The target is an EAL domain-containing protein from Methylophaga sp., possibly a single domain of it: MILLPIDELKIDKSFMDAALTDQSAQQMVQSIINIGKNLQMDVVAEGIETQAQLEMLTNFGCDRFQGYYFA
The starting binder is a nanobody (VHH), numbered sequentially along its chain: QVQLQESGGGLVQAGDSLRLSCTTSGSTSSVFITGWFRQAPGEEREFGASIARVGITEYADSVKGRFTISRDNAKNTVYLQMNSLKAEDTAVYYCAAVVIRRRGGLYLGLYWGQGTQVTVSS

The predicted pose of the binder on its target:
């Protein structure tokens, strides 16, 4: 039996940290989320520590999160 | 670890075409997205175009129809063909790559090139 794995891509903390203040990094995060949706892949944003980060990512259409904010 | 080198910038006249190249090197698993950004004098860096490894492309409204992003996997190179250039296209053009890394899972990291100057005179 060949199992199709659920593909999950994690946007690492340093990338997410850059997106807080760098509009170019923010746009790359948005592009990742858009492409992940087109490919039906799970895109997980890692290192979420603030409400502002969560709101930004939610506005980009991301619905999977990890980080100290949720602990 | 991952290095990006832009080339192909220069001085051209309005209406001309120019092709930029972004070559990726270094020990990395694979490039997931390559994007082109630009920064005009006194402005913030802005998105131009991107291409995913599966071929999905995105363009900023300001460059749609004039710019085309493409990829040559054999050369690890992404091109930005810029046609019908205007003075407002004058900027430093940066490539950026989102790279898949394996560290007990699939992680995405962001890498930037140093930039190449494009100047469009009227």
């Amino acid at each position: 039996m060949i199992l199709l794995p659920i593909d999950e891509l994690k946007i690492d903390k340093s990338f997410m940290d850059a997106a807080l203040t760098d509009q170019s990094a923010q746009q790359m995060v948005q592009s990742i989320i858009n492409i992940g949706k087109n490919l039906q892949m799970d895109v997980v944003a890692e290192g979420i520590e603030t409400q502002a980060q969560l709101e930004m990512l939610t506005n980009f259409g991301c619905d999977r999160f990890q980080g100290y904010y949720f602990a | 670890q991952v290095q990006l080198q832009e080339s192909g910038g220069g001085l051209v006249q309005a209406g001309d075409s120019l092709r930029l190249s972004c070559t990726t090197s270094g020990s990395t698993s694979s490039v997931f997205i390559t994007g082109w950004f630009r920064q005009a004098p006194g402005e913030e860096r802005e998105f131009g175009a991107s291409i995913a490894r599966v071929g999905i492309t995105e363009y900023a409204d300001s460059v749609k129809g004039r710019f085309t992003i493409s990829r040559d996997n054999a050369k690890n190179t992404v091109y930005l063909q810029m046609n019908s250039l205007k003075a407002e296209d004058t900027a430093v053009y940066y490539c950026a790559a989102v790279v898949i890394r394996r560290r007990g899972g699939l992680y995405l990291g962001l890498y930037w090139g140093q930039g190449t100057q494009v100047t469009v005179s009227s």

The structures and the changes in binding described here all come from a computational model scoring predicted interfaces, and none of them has been measured.

## Step 1: G35P/I56N/L106A

Once G35P/I56N/L106A is made, the predicted interaction with the target is severely undermined, so the baseline remains the starting design. In that baseline, G35 in CDR1 just reaches the target's M28, and I56 in CDR2 rests on the target's N38. L106 in CDR3 covers the target's L9, while its backbone pairs with that of K10. With the replacements in, the model can't settle on a placement for the binder, so there are no new contacts to read. Alanine offers less surface than leucine to cover L9, which may contribute, but the three changes can't be separated.

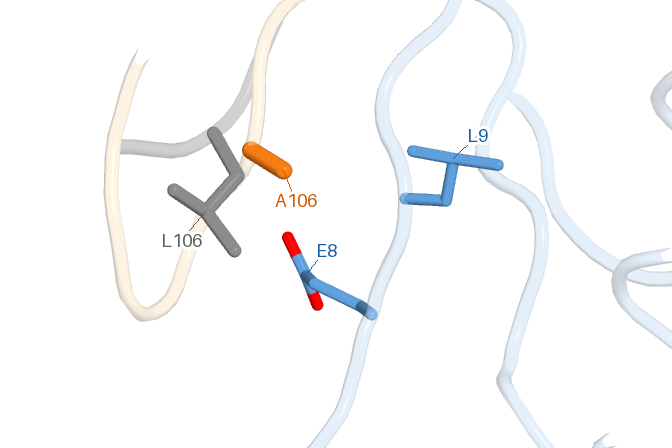
Close-up of L106A, with the old side chain in gray, the new one in orange, and the target's E8 and L9 in blue. Each close-up shows one of several predicted models, with close polar atoms joined by dashes; the discussion ignores those that don't recur across predictions.

## Step 2: L110N

Swap in L110N and the binder ends up a far weaker one, by prediction; the baseline is unchanged. L110 sits in CDR3, where its side chain nestles against the target's F15 and A25, both nonpolar. With asparagine there, the predicted binding position is no longer dependable. A likely reason is polarity: an amide placed against greasy neighbors gives up water and gains little in return.

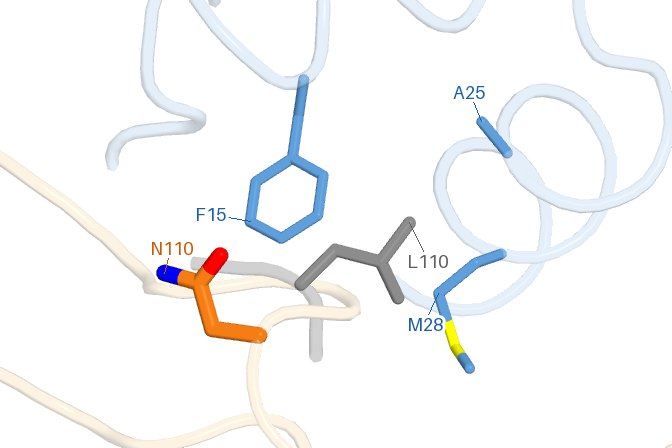
Close-up of L110N beside the target's F15, A25 and M28.

## Step 3: E58I

E58I is predicted to weaken binding greatly, and the baseline stays put. E58, in CDR2, hydrogen-bonds to the target's S31. After the replacement, the model finds no trustworthy arrangement of the two proteins. Isoleucine's side chain can't form hydrogen bonds, so the loss of that link to S31 is a plausible cause.

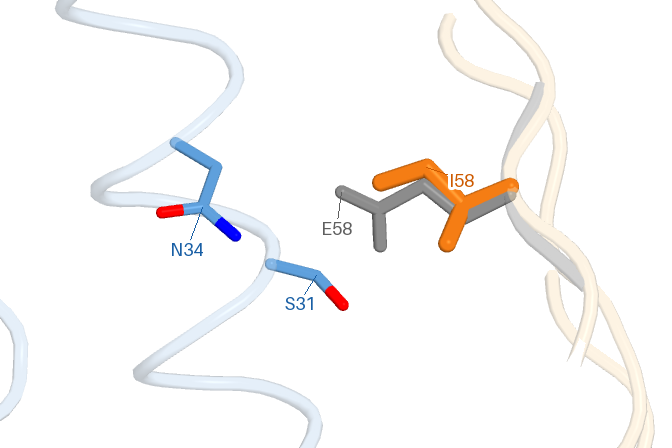
Close-up of E58I, laid onto the earlier design's pose, with the target's S31 and N34.

## Step 4: L106N

Note re L106N: it improves predicted affinity for the target, and it becomes the new baseline. L106 covers the target's L9 from CDR3. N106 turns to other partners: it rests against the target's I6, and its side chain hydrogen-bonds to the backbone of E8. The backbone pairing with K10 survives. Nearby, the binder's L108 gains contact with F15 but loses I11 and its backbone pairing with D12. The gain probably comes from asparagine's polar side chain, which can bond to exposed backbone where leucine's can't.

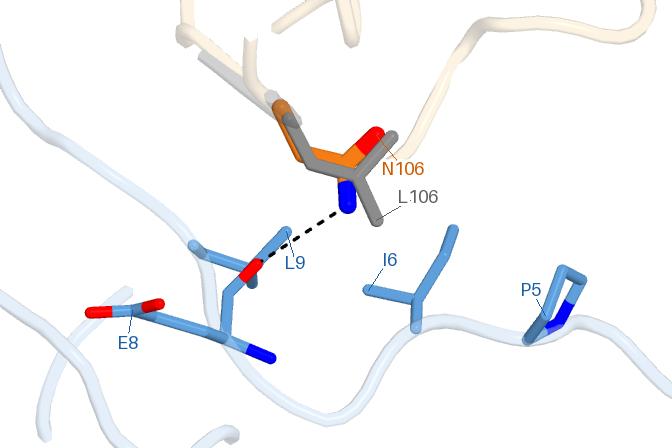
Close-up of L106N with the target's P5, I6, E8 and L9.

## Step 5: G109Y

Once G109Y is made, the interaction with the target is greatly strengthened, according to the model, and the replacement joins L106N in the baseline. G109, also in CDR3, has no side chain to offer and only grazes the target's F15. Y109 both hydrogen-bonds to the target's D12 and lies against it. The binder's L108 also returns to I11 and recovers its backbone pairing with D12, though it leaves F15. Tyrosine brings a broad ring and a hydroxyl where there was nothing, which likely accounts for much of the gain.

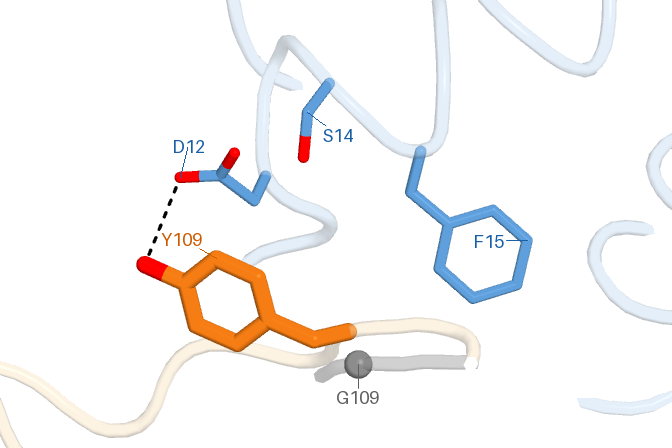
Close-up of G109Y with the target's D12, S14 and F15.

## Step 6: N106L/Y107I/Y109S

Swap in N106L/Y107I/Y109S and the binder ends up a weaker one, by prediction; the baseline holds. All three positions are in CDR3. L106 goes back to covering the target's L9 instead of I6. Y107 touches the target's K10, D12 and E46, whereas I107 keeps only K10. S109 still hydrogen-bonds to D12 but no longer lies against it, and the binder's I100 lets go of L9. Smaller side chains at 107 and 109 mean less contact, a reasonable explanation for the group, though not for any one member.

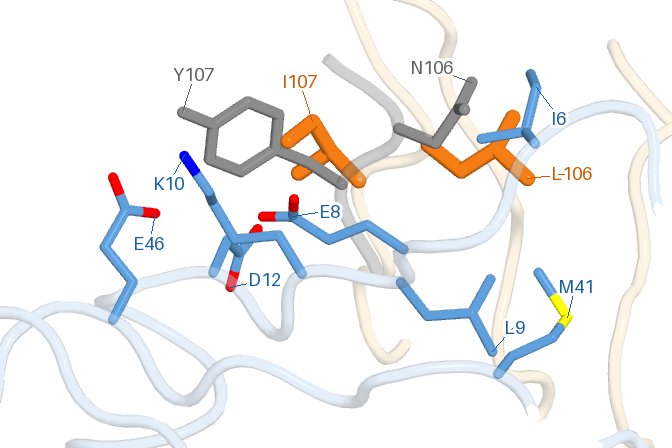
Close-up of N106L and Y107I with the target's I6, E8, L9, K10, D12, M41 and E46.

## Step 7: N106G/Y107E/L108M

N106G/Y107E/L108M is predicted to weaken binding severely, so the baseline carries on as before. These are three neighbors in CDR3. In the baseline, N106 meets the target's I6, Y107 spans K10, D12 and E46, and L108 fills in against L9, I11 and I32 while its backbone pairs with K10 and D12. Afterward, the model loses any firm idea of how the binder sits. Glutamate would bring negative charge near the target's acidic D12 and E46, a possible factor, but the replacements come as a set and the blame can't be divided.

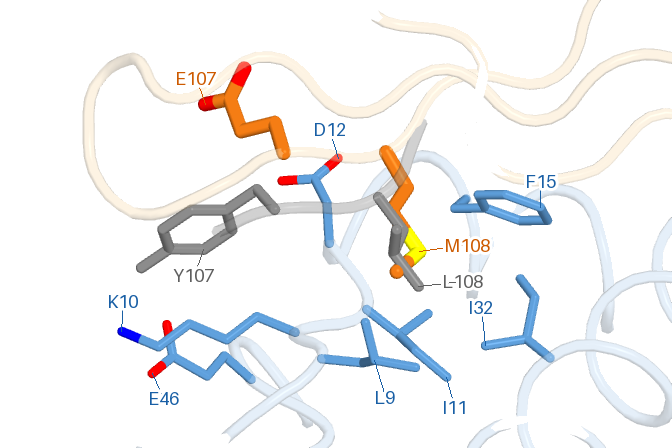
Close-up of Y107E and L108M with the target's L9, K10, I11, D12, F15, I32 and E46.

## Step 8: L108W

Note re L108W: it sharply weakens predicted affinity for the target, and the baseline is kept. L108 is the CDR3 leucine set among the target's L9, I11 and I32. With tryptophan there, the predicted complex has no reliable geometry. Tryptophan is nonpolar enough for these neighbors but much larger than leucine, so lack of room in the loop as it stands is the likelier problem.

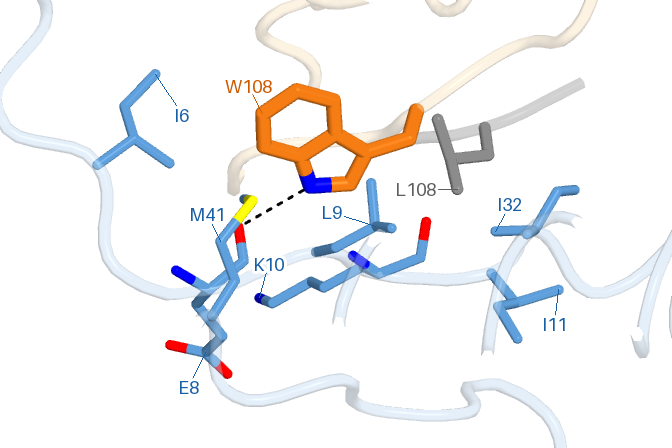
Close-up of L108W with the target's I6, E8, L9, K10, I11, I32 and M41.

## Step 9: L108G

Once L108G is made, the predicted interaction with the target is badly undermined; the baseline doesn't move. G108 keeps the backbone pairing with the target's K10 and D12 but loses every side-chain contact with L9, I11 and I32. A few contacts appear elsewhere: the binder's R45 against S24, E58 with N34, and Y107 with E46, the last two as hydrogen bonds. They don't make up the difference. The backbone pairing alone seems insufficient without a nonpolar side chain to cover this patch.

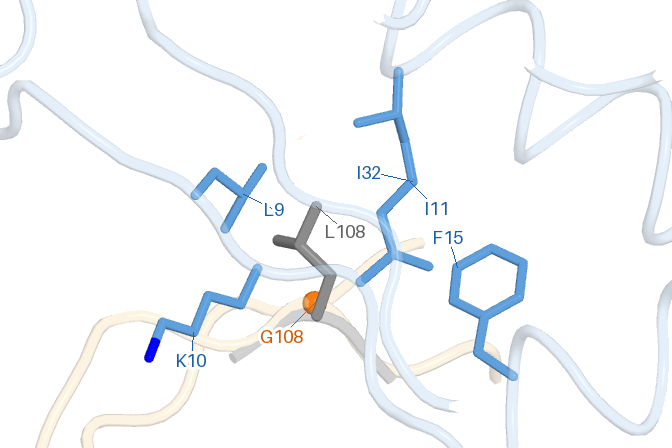
Close-up of L108G with the target's L9, K10, I11, F15 and I32.

## Step 10: S29M/N106F/Y107E

Swap in S29M/N106F/Y107E and the binder ends up a weaker one, by prediction, leaving the baseline in place. Position 29, in CDR1, has no lasting contact with the target before or after. In CDR3, F106 keeps the backbone pairing with K10 but loses I6, E107 sits near the target's D12 and E46, and the binder's I100 loses L9. Repulsion between like charges at 107 is a fair suspicion, though the combination doesn't prove it.

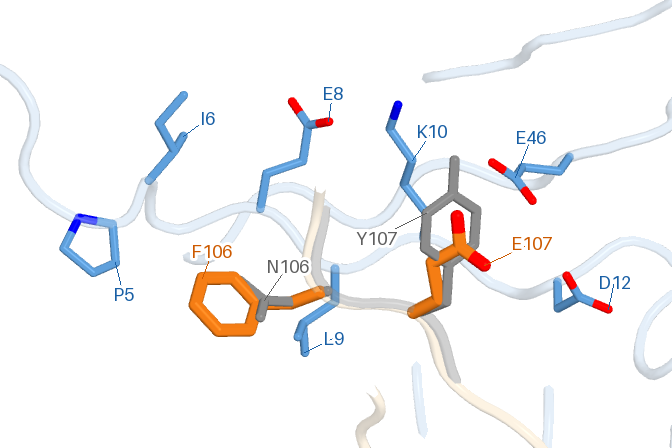
Close-up of N106F and Y107E with the target's P5, I6, E8, L9, K10, D12 and E46.

## Step 11: I100F

I100F is predicted to weaken binding, and the baseline stays. I100, in CDR3, rests on the target's L9; F100 rests on L4 instead. One nonpolar contact replaces another, so the contacts don't explain the loss.

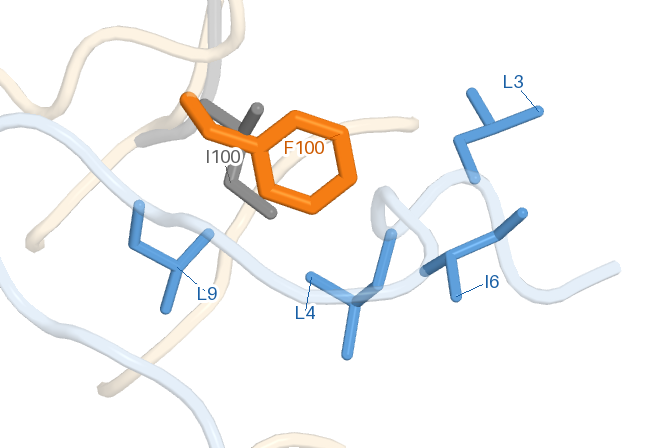
Close-up of I100F with the target's L3, L4, I6 and L9.

## Step 12: Y107F

Note re Y107F: it leaves predicted affinity for the target about as it is, and the baseline keeps Y107. Both side chains lie against the target's K10, D12 and E46. Only the hydroxyl is gone, which suggests it contributes little here.

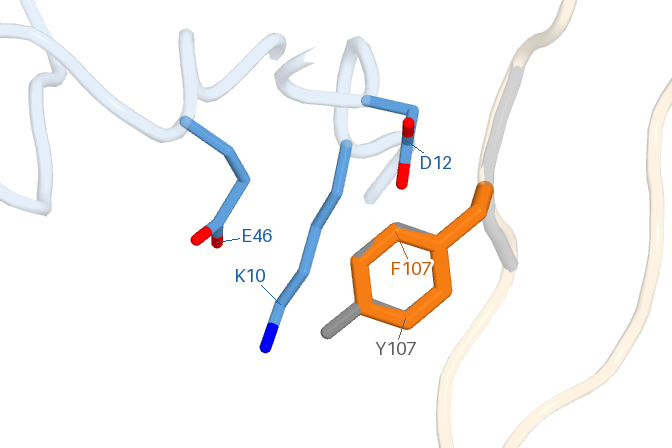
Close-up of Y107F with the target's K10, D12 and E46.

## Step 13: Y109R

Once Y109R is made, the predicted interaction with the target is undermined; the baseline retains Y109. R109 forms a salt bridge with the target's D12, replacing tyrosine's hydrogen bond and ring contact. The binder's I100 also loses L9. Opposite charge looks attractive on paper, but it apparently doesn't repay the loss of the aromatic ring.

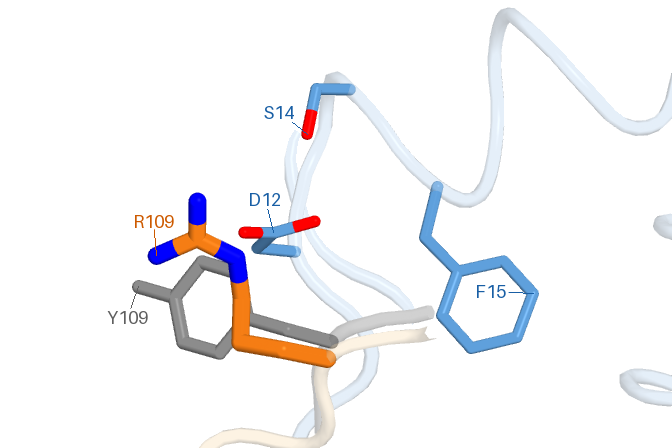
Close-up of Y109R with the target's D12, S14 and F15.

## Step 14: I33T

Swap in I33T and the binder ends up binding about as well as the baseline, by prediction, so I33 stays. I33, in CDR1, lies against the target's M28, S31, I32 and I35; the smaller T33 only brushes M28, I32 and I35. Meanwhile the binder's F32 gains I32 and R53 gains M1, which may offset the loss.

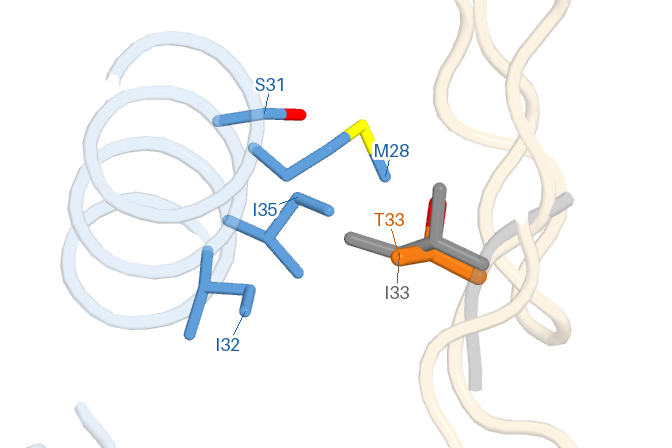
Close-up of I33T with the target's M28, S31, I32 and I35.

## Step 15: Y107E

Y107E is predicted to weaken binding, and the baseline keeps Y107. Here the replacement stands alone. E107 gives up the ring's contacts and places negative charge near the target's D12 and E46. The binder's L108 gains K10, while I100 loses L9. Repulsion between like charges is the simplest explanation.

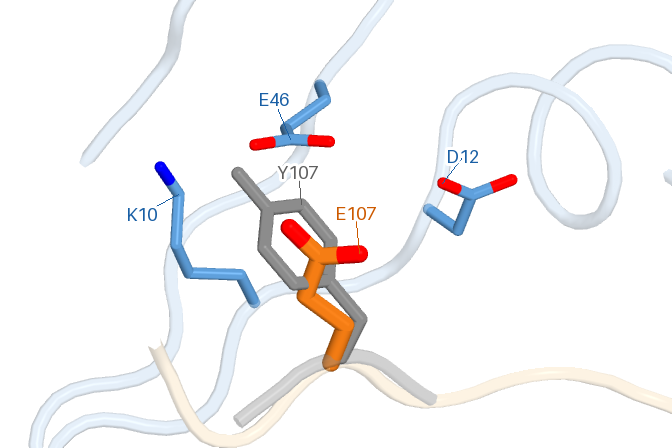
Close-up of Y107E with the target's K10, D12 and E46.

## Step 16: I33L/Y107I/L108W

Note re I33L/Y107I/L108W: together they improve predicted affinity for the target, and the set becomes the new baseline. L33 keeps only M28 of the contacts I33 had, and I107 touches only D12. W108 does more: it covers the target's I6, L9 and I32, its side chain hydrogen-bonds to the backbone of E8, and the backbone pairing with K10 and D12 remains. The binder's F32 trades L9 for L4 and I32, V54 trades L39 for L4, and I100 loses L9. Tryptophan's large, partly polar ring system probably helps, but L108W fails alone in step 8, so it seems to depend on one or both partners. Which one is unresolved.

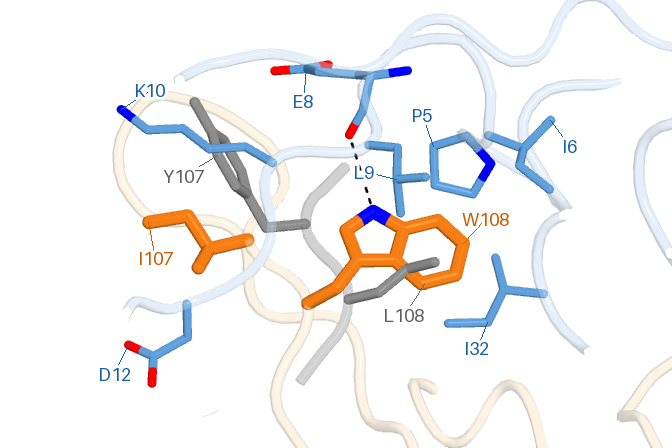
Close-up of Y107I and L108W with the target's P5, I6, E8, L9, K10, D12 and I32.

## What this target wants from a binder

The last baseline is the best design overall, predicted to bind far better than the start. It carries I33L, L106N, Y107I, L108W and G109Y: QVQLQESGGGLVQAGDSLRLSCTTSGSTSSVFLTGWFRQAPGEEREFGASIARVGITEYADSVKGRFTISRDNAKNTVYLQMNSLKAEDTAVYYCAAVVIRRRGGNIWYLYWGQGTQVTVSS

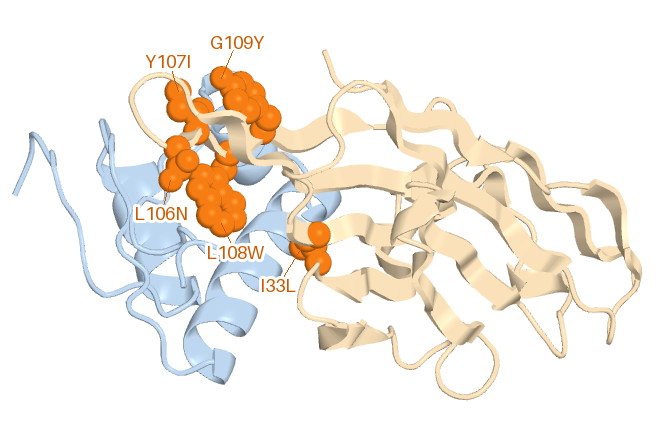
The whole final complex, with the target in pale blue, the binder in pale orange, and the side chains that differ from the start as orange spheres.

The predictions favor a CDR3 that pairs its backbone with the target's K10 and D12 and fills the nonpolar patch around L9 and I32. Position 108 needs a substantial nonpolar side chain: glycine fails, leucine works, and tryptophan works only in company. Position 110 favors leucine against F15 and A25, not a polar asparagine.

Asparagine suits 106, near E8. Tyrosine suits 109, beside D12; arginine is worse there despite its charge. Position 107 accepts tyrosine or phenylalanine, and isoleucine in the final combination, but glutamate is best avoided near D12 and E46. Isoleucine is preferred over phenylalanine at 100, for reasons the contacts leave open.

Outside CDR3, E58 is worth keeping for its bond to S31, while position 33 looks tolerant. Positions 35 and 56 change only as part of a failed set, so they teach little on their own.